The target is ribonuclease P protein component 1 from unclassified Candidatus Bathyarchaeota.

Target sequence: MNITPFDITKNEFIGLDVRISKSHNKQLIGMSGRIIDETRNTLMLRQGSKMIRIPKDIVHLNMSIPFGKMIEVDGRSIVARPEDRIKMRVRRW

Starting minibinder: MSIVEFVQDLVIYILLNPGTTMEELKNRIKGLSKDEVKKGLRDIDNLIRDVKSQEKEENKNRSEHQKRRTIKMLEFVKKAFEIIEKEQQ

Every structure and outcome described here is a computational prediction, not a measurement.

The first variant makes substitutions L74F and K79D in the starting binder, the initial template, and ranks far worse. Binder L74, in helix 4, lies against target F67, while binder K79 has no stable partner. The variant cannot be placed reliably on the target. Phenylalanine may crowd target F67, but the charge reversal could also contribute.

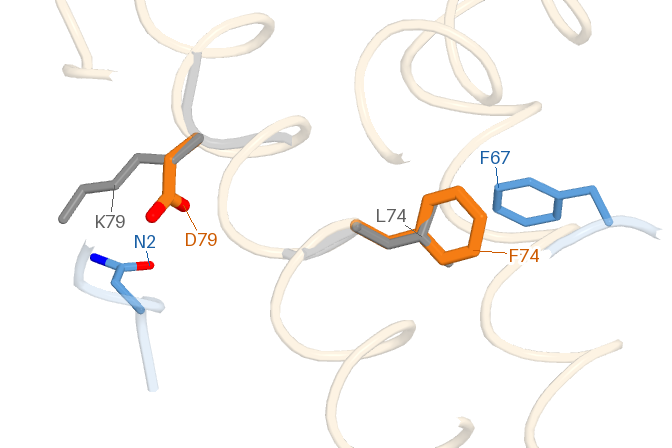
L74F and K79D overlaid on the template's pose, with old side chains gray, new ones orange, and target N2 and F67 blue. Dashes in these pictures mark polar contacts in a single prediction; some don't hold up in repeat predictions, and the text doesn't count them.

With Q8V and G19F, computed binding goes down sharply. Binder Q8, in helix 1, meets target F67 and K69, and the backbone of binder loop residue G19 hydrogen-bonds to target R89. No dependable complex emerges after substitution. Valine is less suited to helices, and replacing glycine restricts a loop, so either could be responsible.

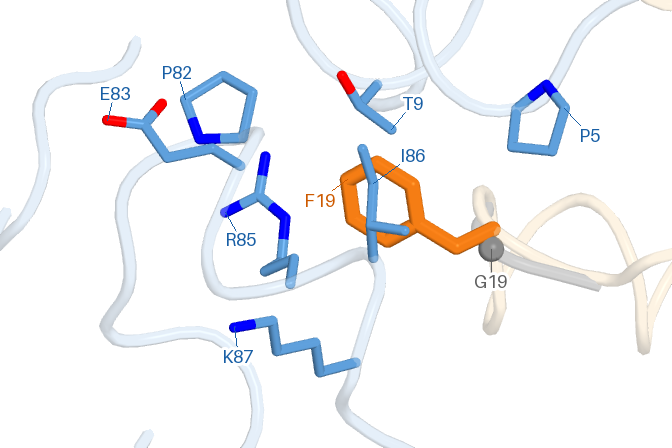
G19F overlaid on the template's pose, with target P5, T9, R85 and I86.

The T20E and K79N variant ranks worse. Binder loop residue T20 only grazes target R89, and neither new side chain holds a contact, so the added acid gains no salt bridge. The binder sits differently, for reasons these contacts do not reveal.

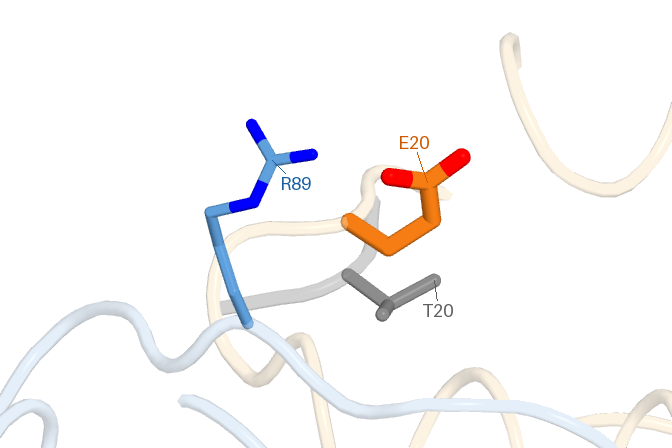
T20E with target R89.

Combining V51A and R69L gives a better predicted binder, which becomes the template. In helix 4, binder R69 touches target I8 and E12 and hydrogen-bonds to the I8 backbone. Leucine gives up that bond, keeps both neighbours and adds target F6, suggesting that this patch suits a nonpolar side chain. Binder E58 also gains target F67 and G68, and binder H65 gains target I14. Binder position 51, in helix 3, stays off the interface but could contribute indirectly.

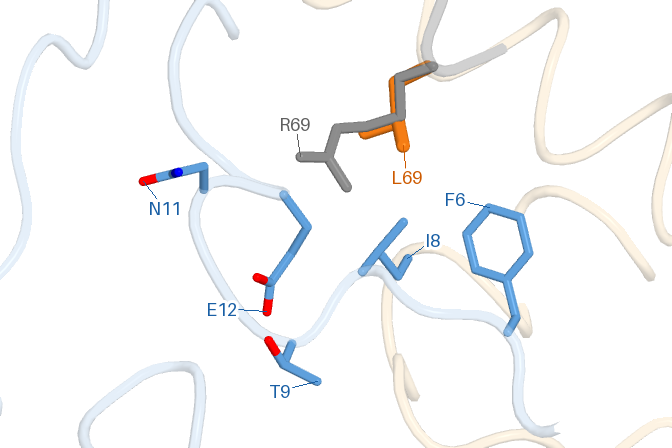
R69L with target F6, I8 and E12.

Computed binding goes down with L69F and L74I. Binder F69 keeps target F6 and E12 but trades I8 for N11, while binder I74 still meets target F67. Elsewhere, binder N17 and T70 lose their packing against target V90 and F67, respectively, and binder G19 loses its hydrogen bond. The new shapes may shift the fit along the interface.

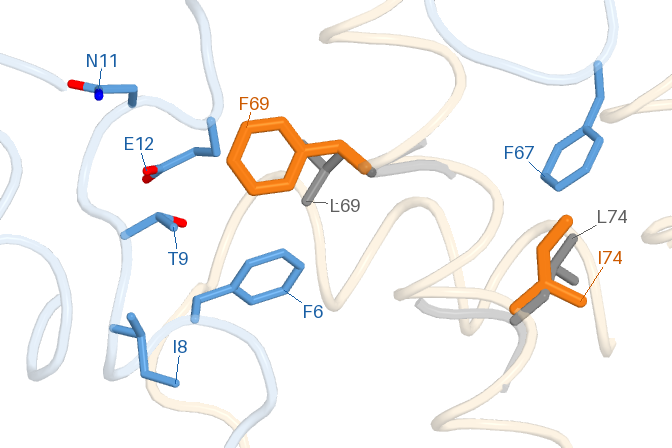
L69F and L74I with target F6, N11, E12 and F67.

A variant carrying E58V and F76W ranks about level with the template and is not adopted. In helix 4, binder W76 spreads over target I3, T4, P5 and I8, where phenylalanine met F6. Binder loop residue V58 touches target G68 but lacks glutamate's hydrogen bond to that backbone and its contact with target F67. Gains and losses may cancel.

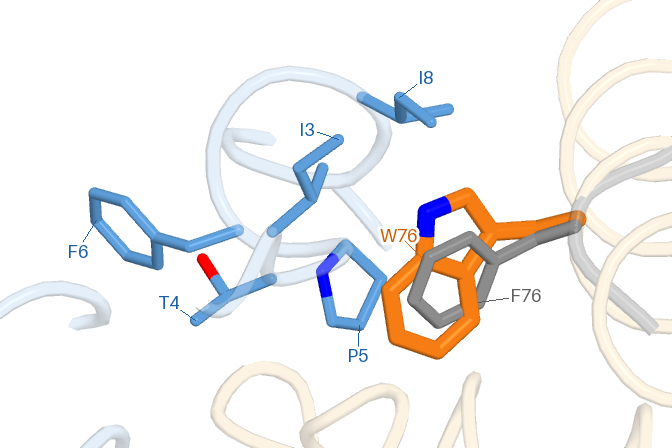
F76W with target I3, T4, P5, F6 and I8.

L15W with E23M makes a much poorer predicted binder. Binder L15, in helix 1, rests on target E12 and I65. Tryptophan adds target F13, L16 and P66 and a hydrogen bond to the E12 backbone, but binder E58 loses its hold on target F67 and G68. Binder position 23, in helix 2, makes no lasting contact either way. The large ring may gain neighbours at the expense of the overall fit.

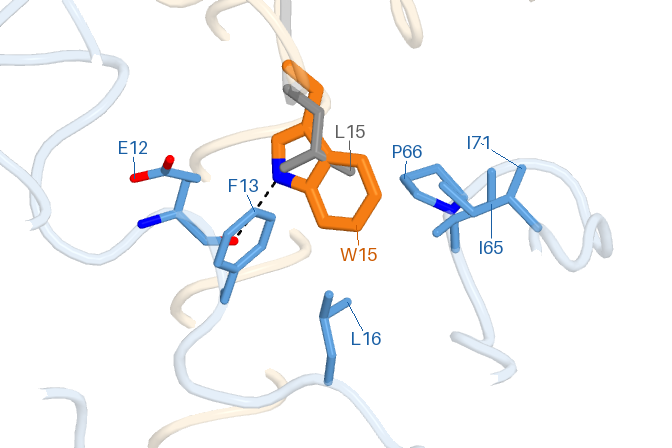
L15W with target E12, F13, L16, I65 and P66.

Substitutions Q8L and V11M together rank far worse. Both original helix 1 residues lean on target F67, and the variant has no trustworthy placement. Losing a polar amide near target K69 or lengthening a side chain beside target F67 might explain this.

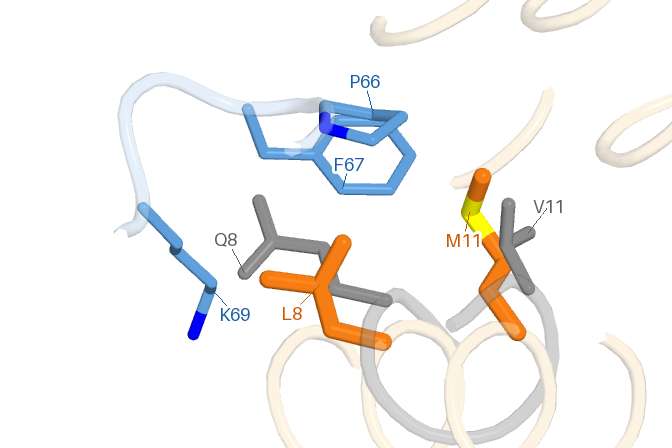
Q8L and V11M overlaid on the template's pose, with target P66, F67 and K69.

For I14L and P18L, computed binding falls steeply. In the template, binder I14 in helix 1 touches target F6, and binder P18 in the following loop touches target I8. The new contacts are uncertain, but proline's rigidity may help to shape this loop.

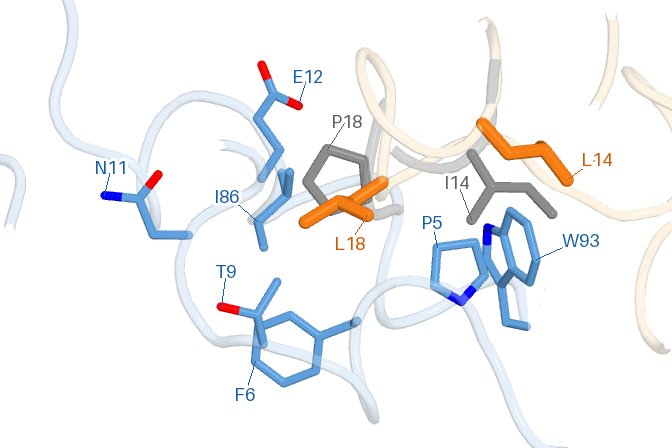
P18L and I14L with target P5, F6, T9 and E12.

E24M and M73Q leave the ranking essentially unchanged, and the template stays. In helix 2, binder M24 exchanges a salt bridge with target R89 for packing against target V90. In helix 4, binder Q73 merely brushes target I8, where methionine met F6. Binder N17 loses its hydrogen bond, while binder D9 gains a salt bridge to target K69, so the changes may offset one another.

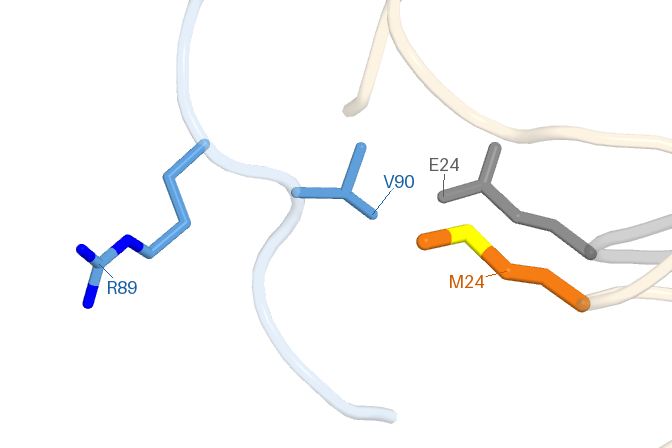
E24M with target R89 and V90.

The L15A and E23D variant is a far poorer predicted binder, with no well-defined binding mode. Alanine probably cannot fill the space that binder L15 occupies against target E12 and I65. Binder E23 has no persistent contact, although aspartate could weaken its helix.

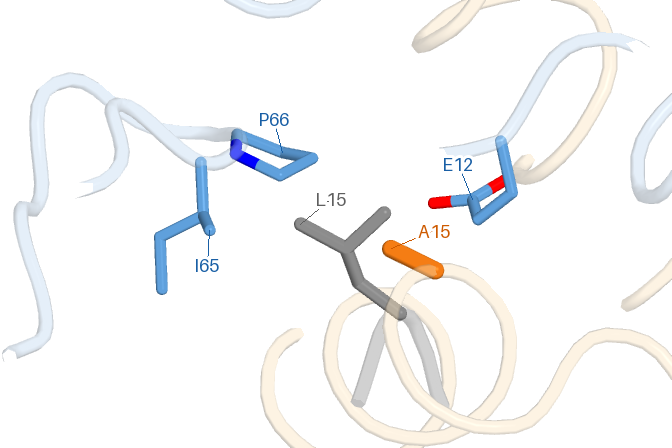
L15A with target E12, I65 and P66.

Pairing I12Q with S63M ranks much worse. Binder Q12, in helix 1, retains target I65 and K69 and adds a hydrogen bond to the target P66 backbone. Binder loop position 63 leaves target G15 and only skims R34, and binder Q8, N17 and E58 lose packing. Despite some gains elsewhere, a polar amide may be a poor replacement for isoleucine beside target I65.

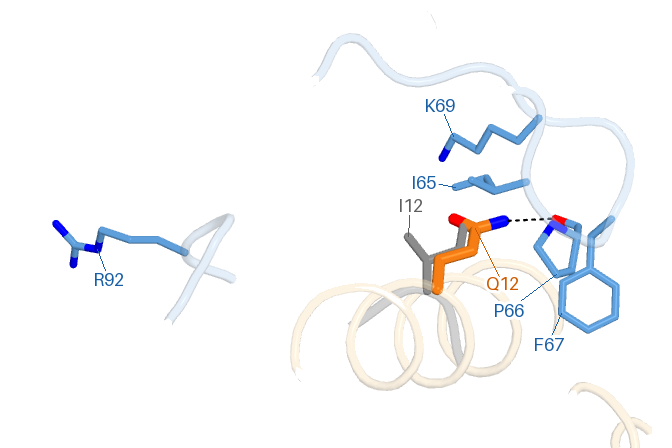
I12Q with target I65, P66, F67 and K69.

With Q8W and S63N, computed binding goes far down. Binder Q8 contacts target F67 and K69, and binder S63 contacts target G15, but the variant's arrangement is unresolved. Glutamine's polar end may be missed, as it would be with valine or leucine.

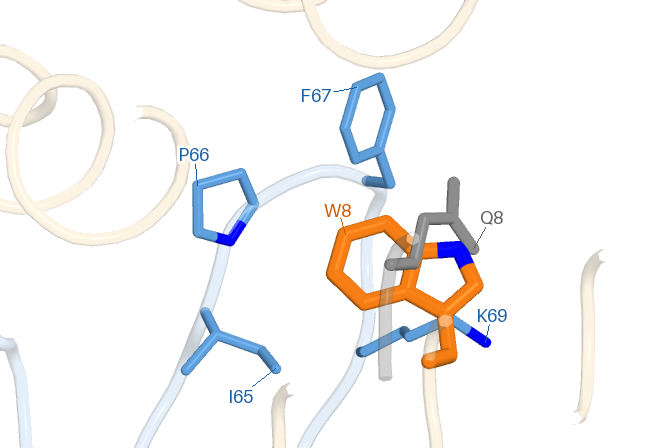
Q8W with target I65, P66, F67 and K69.

I12W and T70Y yield a much poorer predicted binder. Binder I12 adjoins target I65 and K69, and binder T70, in helix 4, adjoins target P66 and F67. The variant does not dock convincingly, perhaps because this stretch of the target leaves too little room for the aromatic rings.

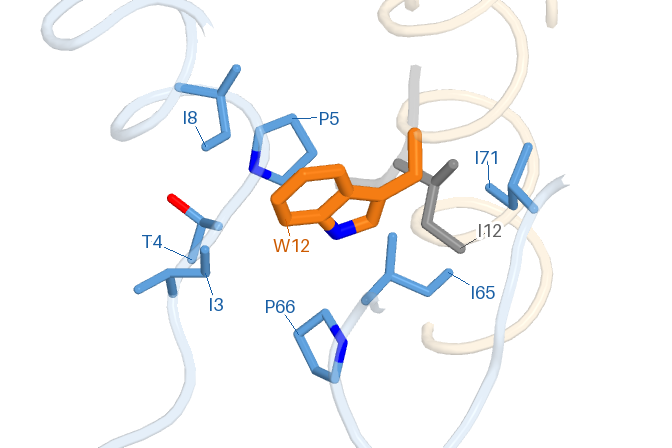
I12W with target residues including I65, P66 and I71.

L16F and E58M yield a much better predicted binder, and both pass into the template. Binder L16, in helix 1, reaches only target I71, whereas phenylalanine contacts target F13, M63, I71, V73, I78 and W93. Binder M58 keeps target F67 but drops the hydrogen bond to G68. Filling the hydrophobic pocket is the likelier source of the gain, although neither substitution is tested alone.

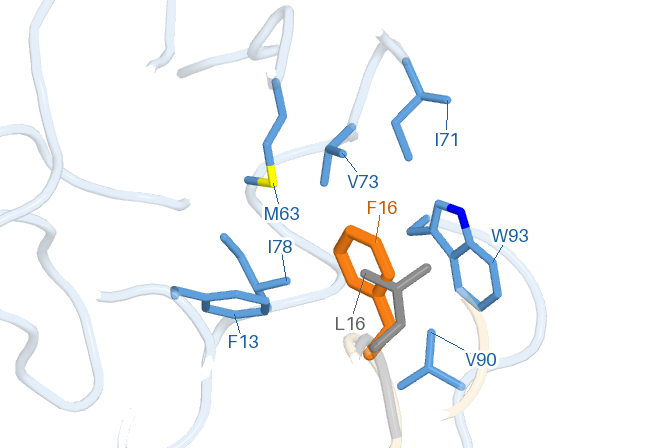
L16F with target F13, M63, I71, V73, I78 and W93.

Adding N59F and K79M makes the design rank worse. Neither original residue holds a target contact. Binder F59, in a loop, now reaches target F67, and binder M79 lightly touches target N2. Binder M58 gains a backbone hydrogen bond with target G68, while binder K72 loses target I8. These contacts do not clearly account for the decline.

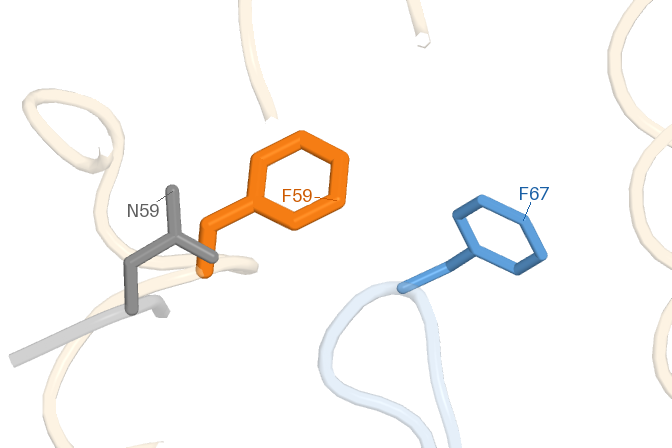
N59F with target F67.

The best design overall carries L16F, V51A, E58M and R69L. It ranks far better than the starting binder, and its interface is predicted with confidence.

Final sequence: MSIVEFVQDLVIYILFNPGTTMEELKNRIKGLSKDEVKKGLRDIDNLIRDAKSQEKEMNKNRSEHQKRLTIKMLEFVKKAFEIIEKEQQ

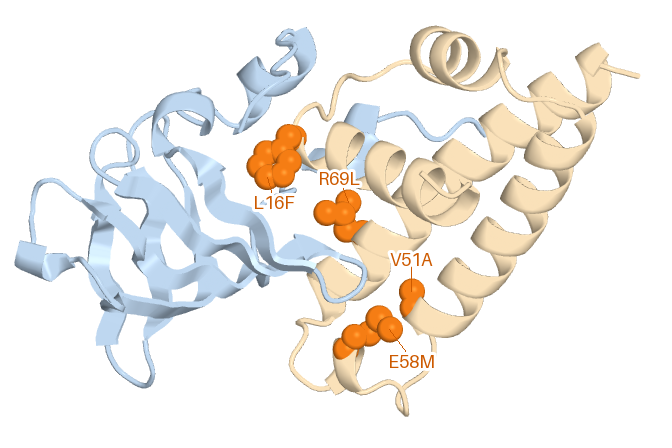
The final complex, with the target pale blue, the binder pale orange, and side chains that differ from the start as orange spheres.

The predictions favor a closely fitted hydrophobic interface built on binder helices 1 and 4, although paired substitutions make each positional preference an inference. The best design has phenylalanine at binder position 16, in the pocket lined by target F13, I71 and W93, and medium aliphatic residues at binder positions 12, 15 and 69. Binder Q8, V11, L47, M58, T70 and L74 surround target F67.

Polar contacts border this core. Binder Q8 hydrogen-bonds to target K69, binder G19 and E24 hold target R89, and binder N17, H65 and Q66 bond to the target backbone. The salt bridge from binder E24 appears replaceable.

The predictions disfavor variants that make binder Q8 hydrophobic, make I12 polar or bulky, enlarge or shrink L15, replace P18 or G19, or put aromatic rings at binder positions 69, 70 or 74. Every variant replacing binder K79 also ranks worse, without an evident interface cause. Extra contacts alone do not raise computed binding, and added bulk seems to help where the target has a pocket to receive it.